# Nanobody variants against a gamma-crystallin A-like protein

The nanobody covered a patch of beta strands and neighbouring loops on gamma-crystallin A-like isoform X1, from jawed vertebrates (Gnathostomata). Aromatic and aliphatic side chains lay there among amides and a glutamate, offering both nonpolar surface and hydrogen-bond partners.

Target sequence: MGKIVFYEDRNFQGRSHECSNDAPNLQSHLGRCNSIQVENGWWMIYEYPNYKGYQYYLNKGDYPDYQRWMGYNDSVRSCRMIQPELQQLCDDNASASAASTGIKDVPVTSTG

Starting nanobody: EVQLVESGGGLVQAGGSLRLSCVASGITLGNKLTAWYRQPPGNERDWVATIDGSLKFYADSVKGRFTVSRDNAKNTLYLQMNSLEPEDTATYYCWDRDHHIWGQGTLVTVSS

The predicted pose of the binder on its target:
Amino acid sequence: MGKIVFYEDRNFQGRSHECSNDAPNLQSHLGRCNSIQVENGWWMIYEYPNYKGYQYYLNKGDYPDYQRWMGYNDSVRSCRMIQPELQQLCDDNASASAASTGIKDVPVTSTG
Amino acid sequence: EVQLVESGGGLVQAGGSLRLSCVASGITLGNKLTAWYRQPPGNERDWVATIDGSLKFYADSVKGRFTVSRDNAKNTLYLQMNSLEPEDTATYYCWDRDHHIWGQGTLVTVSS
Repeated sequence: MGKIVFYEDRNFQGRSHECSNDAPNLQSHLGRCNSIQVENGWWMIYEYPNYKGYQYYLNKGDYPDYQRWMGYNDSVRSCRMIQPELQQLCDDNASASAASTGIKDVPVTSTG
Repeated sequence: EVQLVESGGGLVQAGGSLRLSCVASGITLGNKLTAWYRQPPGNERDWVATIDGSLKFYADSVKGRFTVSRDNAKNTLYLQMNSLEPEDTATYYCWDRDHHIWGQGTLVTVSS
């Protein structure tokens, strides 16, 4: 199982919510997300519920503001735990998550 | 001055293979977190694969068919794409997290 903690305010302040696996809807737990701690596992986080919108990869570490995960705003509404290729091959496949390459990200401009 | 330049795209029949390259200039890729994304025509950009040090992660739709790798001597990120399908048609982009930059993309068209 993984461990990721979402915080409403920067620098790990404010209300928090912890996930140990995929969460298709974080909206009922947090109204905004301005910092994250990844304690275990590798994660994709998503701007909208159901793994939609901008998506960002996070490895273990502290992300004290949304610029640290390359985010454009404080909207994080779903998350999914991912695994390295070798670990993935060893797991039972039980996940329903095969659903989607349909998760979209549209980086509008990358130049400053 | 700092650039990522993708190449290797083109027209290929379904079942075929392509290798994409992403050459970095003005920065050193090293063990930095880098990734491939793709944007199908008329759709948003989707995550494809990430290389994070020695760990490799893949979207479910490409597992077993695509391999990401990096050649630090050539400062180049690669995406080997095998068993291509029409839904793999997209403009493929490489991305470097630390410098917040994207390449200009290389078009892959897979015909049936």

All structures and outcomes here were computed, so the verdicts reflect predictions rather than measured affinities. Numbering runs sequentially along each chain and follows no antibody scheme.

In the starting model, the binder's Leu33, Thr50 and Asp52 gathered around target Tyr57, while its Leu55 and Phe57 lay against target Trp42 and Pro84. Framework Trp47 met target Met44, Gln55 and Ile82, and CDR3 Trp95 met target Met70. Each variant was made from, and compared with, the best design so far, called the parent.

## F57Y and H100Q

F57Y in CDR2 with H100Q in CDR3 was predicted to weaken binding greatly. The binder's Phe57 had nestled among target Trp42, Tyr57, Ile82, Gln83 and Pro84, whereas its His100 only grazed target Gln67. The variant could not be placed reliably, and the effects of the two changes could not be separated.

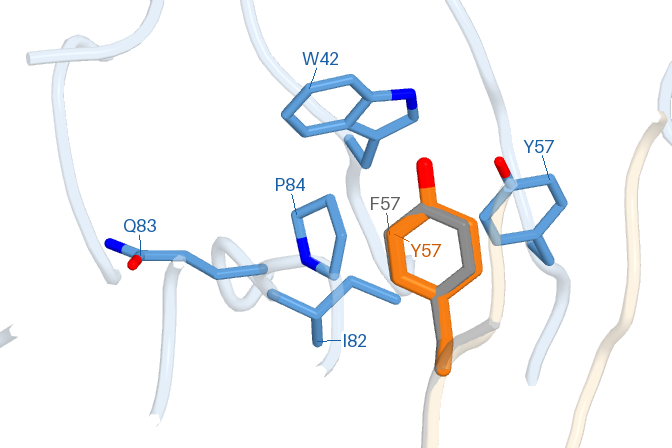
F57Y laid onto the parent's pose near target Trp42, Tyr57 and Ile82, with the old side chain gray, the new one orange and target residues blue. Throughout, dashed lines are the polar contacts of just the one model drawn; only those that persist from model to model count as bonds in the text.

## L33W

L33W in CDR1 came out behind in the prediction. Leucine had rested against target Tyr57, and with tryptophan no dependable binding arrangement emerged. The indole may have been too bulky for the space beside that ring.

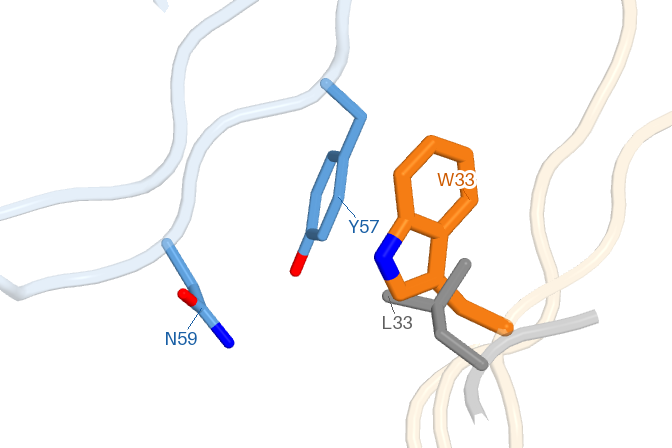
L33W beside target Tyr57 and Asn59.

## F57R and R97Y

Combining F57R with R97Y in CDR3 was predicted to impair binding severely. The binder's Arg97 had only brushed target Asn59 and Tyr63, while its Phe57 occupied a largely nonpolar site. A charge there would plausibly be costly, but the variant's placement was uncertain and neither change was isolated.

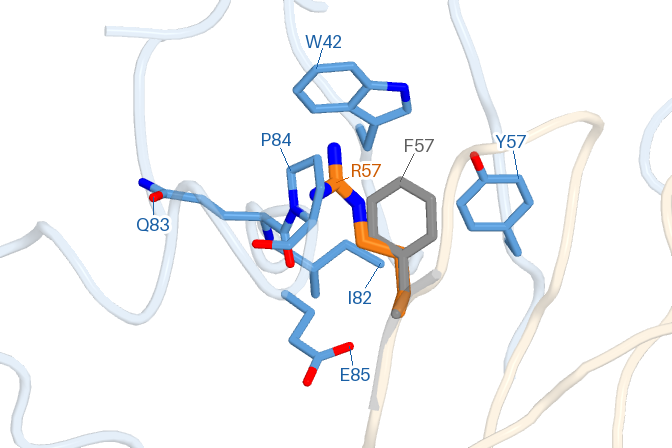
F57R laid onto the parent's pose among target Trp42, Tyr57, Ile82 and Pro84.

## Y58H

Y58H in CDR2 left predicted binding about the same. Histidine kept tyrosine's contact with target Glu85 and added a hydrogen bond to it, and the binder shifted. The new bond may have done little more than replace one to water. The change was not kept.

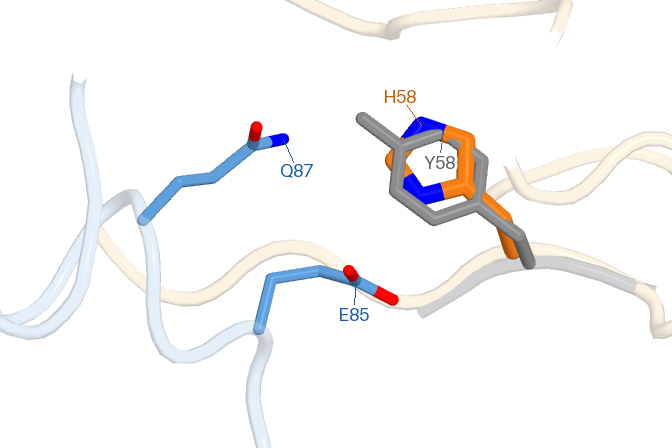
Y58H near target Glu85 and Gln87, with the old binder laid onto the new pose.

## L33N and L55I

The variant carrying L33N and L55I fell far behind in the prediction, with no trustworthy model of the complex. The binder's Leu33 had touched target Tyr57, and its Leu55 target Trp42 and Pro84. Either a polar amide at the first site or a differently branched chain at the second could have disturbed this packing.

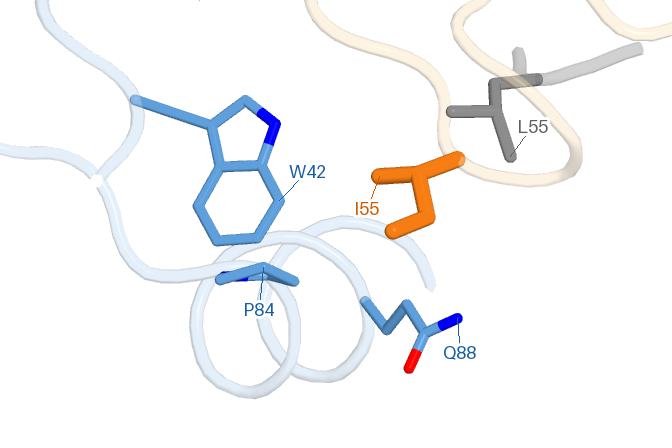
L55I near target Trp42, Pro84 and Gln88.

## D52F

D52F in CDR2 was predicted to weaken binding sharply. Aspartate had lain against target Tyr57 and hydrogen-bonded to both it and Asn59. A phenyl ring can make neither bond and needs more room, which may explain why the variant found no convincing position.

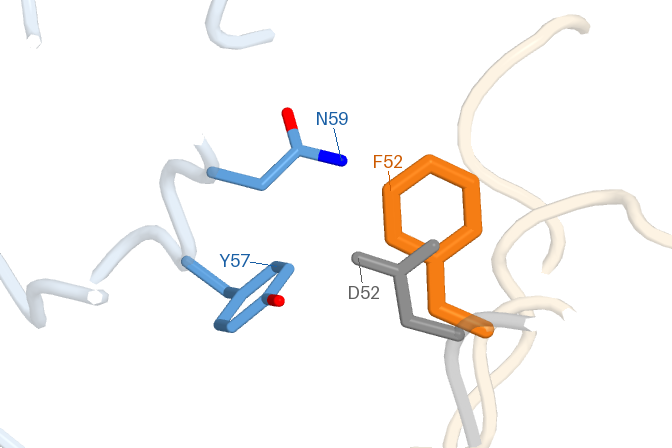
D52F laid onto the parent's pose beside target Tyr57 and Asn59.

## F57Y

On its own, F57Y came out far behind in the prediction, and the binder could no longer be placed with confidence. Tyrosine adds only a hydroxyl, so the site around target Trp42, Tyr57 and Ile82 probably lacked either room or a partner for it. This change was enough to account for the earlier result with H100Q.

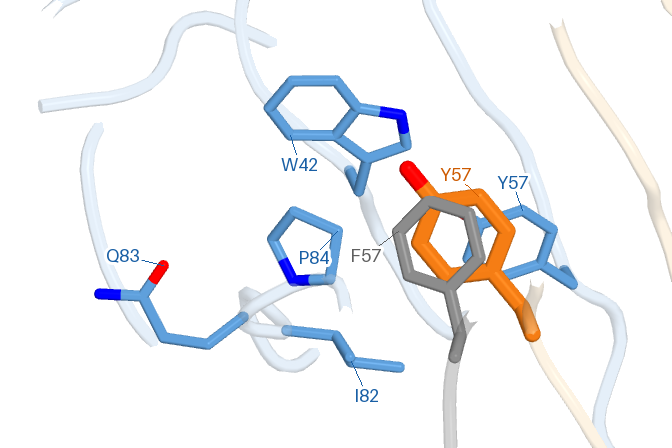
F57Y among target Trp42, Tyr57, Ile82, Gln83 and Pro84.

## L33P

L33P was predicted to strengthen binding. Proline leaned on target Tyr57 as leucine had, but the binder shifted and its framework Asp46 gained a hydrogen bond to target Gln55. The compact, rigid residue may have reshaped CDR1 and let the nanobody settle more favorably. This variant became the parent.

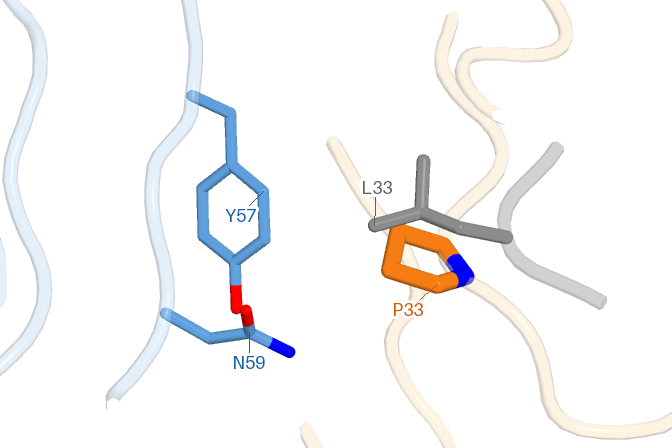
L33P beside target Tyr57 and Asn59.

## R97E

R97E greatly impaired predicted binding. In the new parent, Arg97 hydrogen-bonded to target Asn59; with glutamate, the model gave no reliable complex. The shorter, oppositely charged side chain probably could not replace arginine as a long-reaching hydrogen-bond donor.

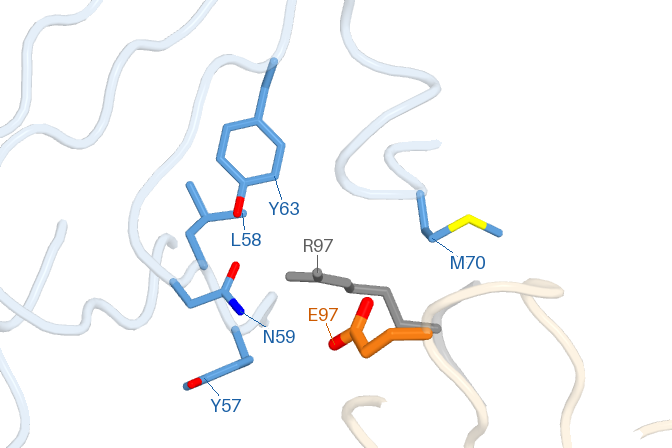
R97E laid onto the parent's pose near target Tyr57, Asn59 and Tyr63.

## L55M and F57Y

Together, L55M and F57Y came out far behind in the prediction. Both original side chains had covered target Trp42 and Pro84, and the variant's contacts could not be established. Since F57Y alone had already been very damaging, the result said little about methionine.

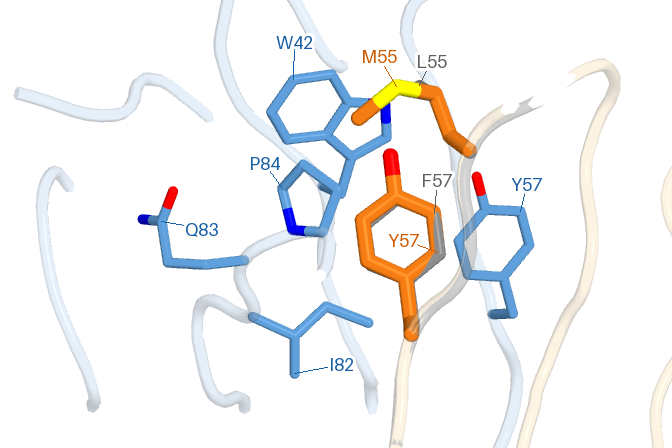
F57Y and L55M laid onto the parent's pose near target Trp42, Ile82 and Pro84.

## Y58W

Y58W was predicted to weaken binding. Tryptophan lay against target Glu85 just as tyrosine had, so the contacts did not explain the loss.

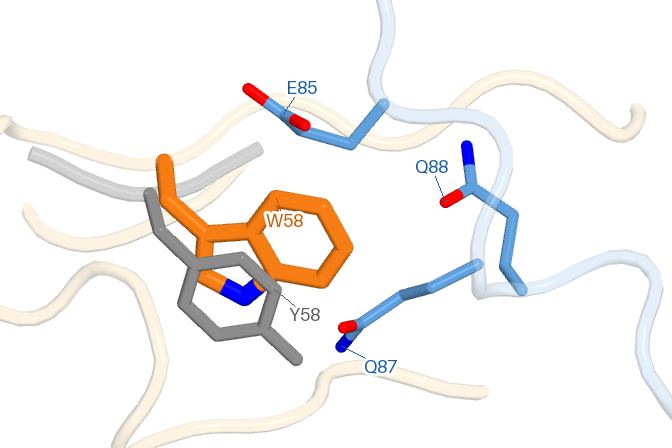
Y58W near target Glu85, Gln87 and Gln88.

## L55G

With L55G in CDR2, predicted binding became much weaker, and the binder's position was left unresolved. Glycine removed the side chain that had covered target Trp42 and Pro84. Lost packing, a more flexible loop, or both could have been responsible.

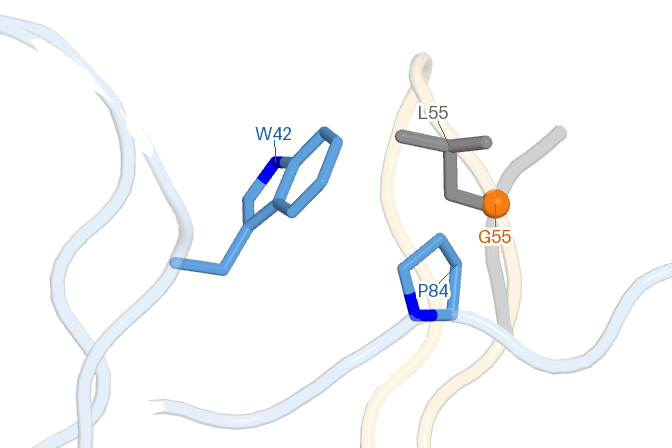
L55G laid onto the parent's pose beside target Trp42 and Pro84.

## Y58K

Y58K came out about level with the parent in the prediction. Lysine preserved the contact with target Glu85 and formed a salt bridge with it. Such charge pairs often gain little when water competes for both partners, as may have happened here. The parent retained Tyr58.

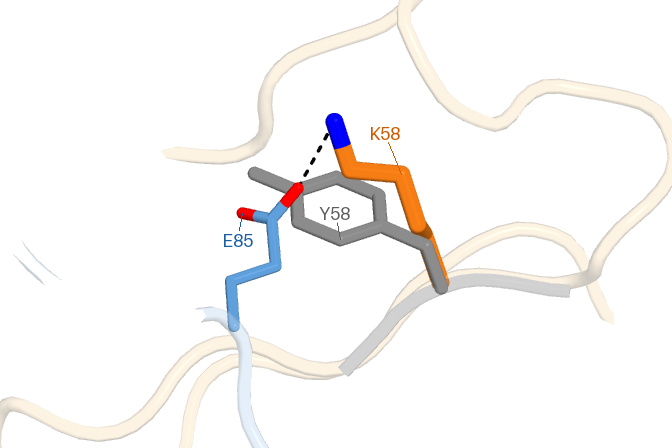
Y58K beside target Glu85.

## T50V

T50V in CDR2 was predicted to improve binding. Both residues sat against target Tyr57, and they have nearly the same shape, but valine carries a methyl in place of threonine's hydroxyl. A fully nonpolar surface probably suited the aromatic ring better. The change was carried forward alongside L33P.

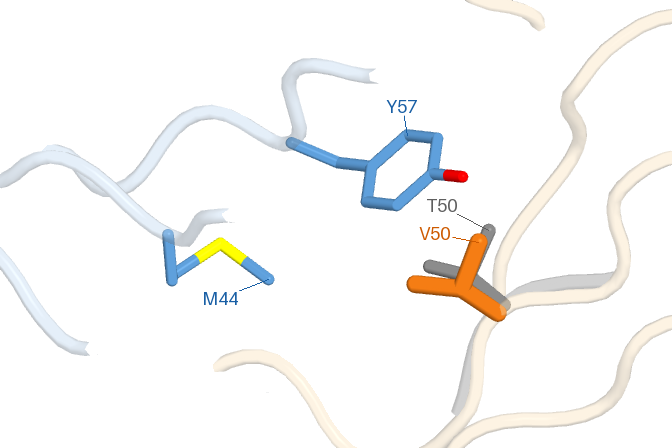
T50V near target Met44 and Tyr57.

## V50F and L55V

Pairing V50F with L55V was predicted to weaken binding greatly. The binder's Phe50 reached target Met44 as well as Tyr57, while its Val55 kept target Pro84 but lost Trp42. The binder moved, and framework Tyr37 lost a hydrogen bond to the backbone of target Gln55. Crowding by the larger residue or poorer coverage by the smaller could each have contributed.

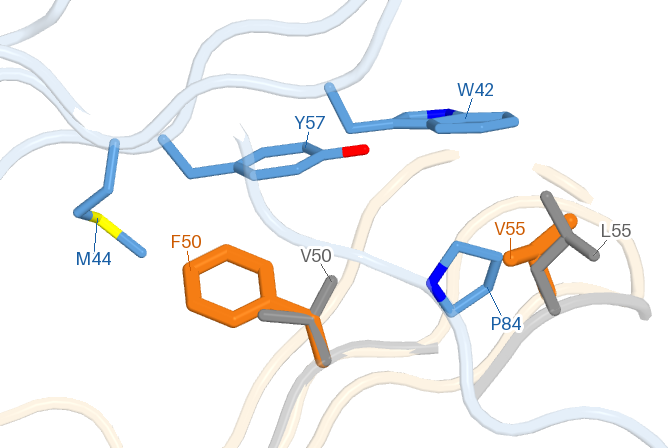
L55V and V50F near target Trp42, Met44, Tyr57 and Pro84, with the old binder laid onto the new pose.

## L55F and F57E

The prediction put L55F with F57E far behind the parent. No credible arrangement replaced the old contacts around target Trp42 and Pro84. A carboxylate in phenylalanine's mostly nonpolar site was a likely liability, although the added bulk at binder position 55 could also have mattered.

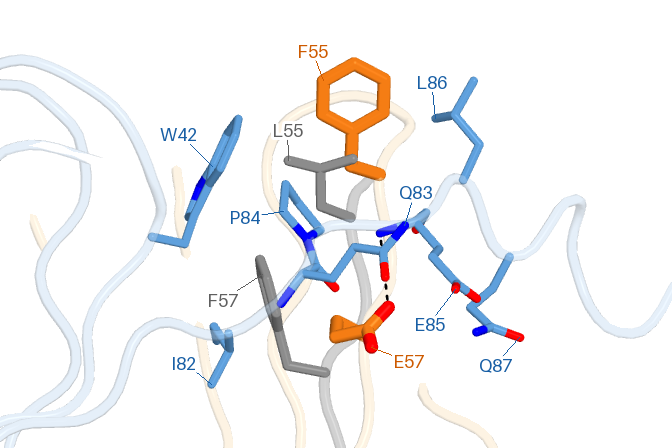
F57E and L55F near target Trp42, Ile82, Pro84 and Glu85.

## H99N and H100Q

H99N with H100Q, both in CDR3, came out ahead in the prediction. Binder residue 99 had no consistent target contact before or after. Gln100 kept histidine's contact with target Met70 and added a hydrogen bond to the backbone of target Gln67. Its flexible amide offered a plausible explanation, though an indirect effect of Asn99 could not be excluded. Both changes entered the parent.

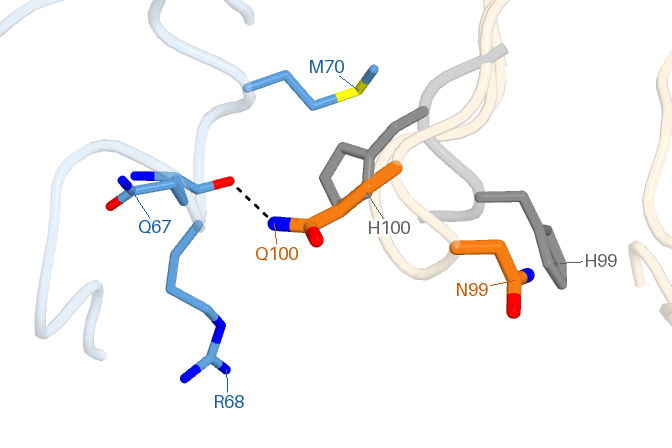
H100Q and H99N with target Gln67, Arg68 and Met70.

## R97Y and Q100Y

R97Y plus Q100Y was predicted to impair binding severely. The parent's Arg97 hydrogen-bonded to target Asn59 and Tyr63 and rested on the latter; its replacement lay against target Tyr57 instead. Binder Tyr100 still touched target Met70 but lost the bond to the Gln67 backbone. Aromatic packing apparently did not make up for the polar contacts lost across the two sites.

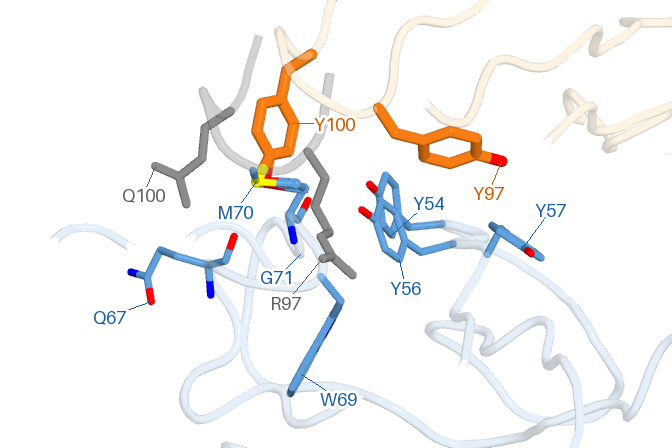
R97Y and Q100Y near target Tyr57, Gln67 and Met70.

## L55H

L55H made no clear difference to predicted binding. Histidine contacted target Trp42 and Pro84 as leucine had, suggesting that covering them mattered more than being strictly aliphatic. The parent kept Leu55.

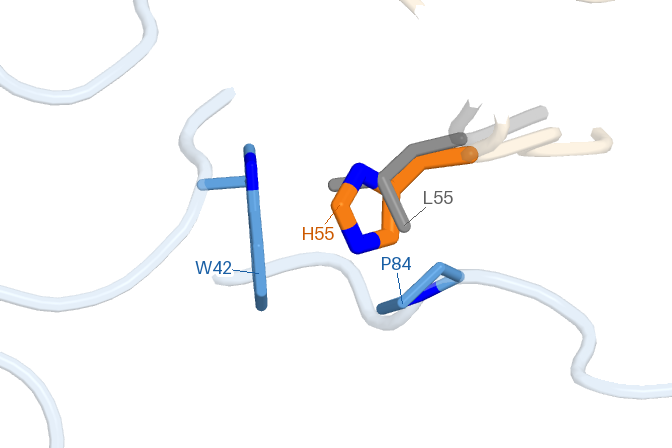
L55H beside target Trp42 and Pro84.

## L33P, T50V, H99N and H100Q together

The best design overall carried these four changes. It came out far ahead of the starting nanobody in the prediction, and its interface was modelled with confidence.

Final nanobody: EVQLVESGGGLVQAGGSLRLSCVASGITLGNKPTAWYRQPPGNERDWVAVIDGSLKFYADSVKGRFTVSRDNAKNTLYLQMNSLEPEDTATYYCWDRDNQIWGQGTLVTVSS

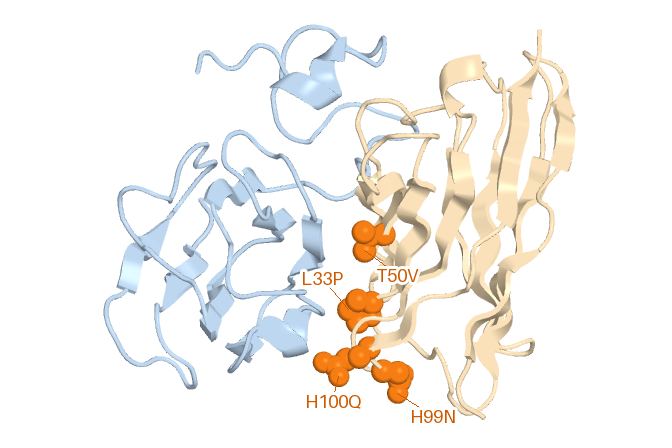
The final complex, with the target pale blue, the binder pale orange and side chains that differ from the start as orange spheres.

## What the predictions favored

The modelled interface centred on target Tyr57 and the adjoining Trp42, Ile82 and Pro84. The predictions favored compact nonpolar binder residues against that tyrosine, namely Pro33 and Val50, with Asp52 supplying hydrogen bonds to target Tyr57 and Asn59. They favored phenylalanine at binder position 57, and at 55 a side chain able to reach both target Trp42 and Pro84, such as leucine or histidine.

Around this core, the preferred design used long polar side chains in CDR3: Arg97 for target Asn59 and Tyr63, and Gln100 for the target's Gln67 backbone. Framework Tyr37, Asp46 and Trp47 engaged target Gln55, and binder Trp95 and Trp102 covered target Met70, though none of these was varied. Binder position 58 accepted tyrosine, histidine or lysine, with no clear reward for extra polar bonds to target Glu85.

In the binder, the predictions argued against tryptophan at 33 or 58, phenylalanine at 52, glycine at 55, glutamate at 97, and even one added hydroxyl on Phe57.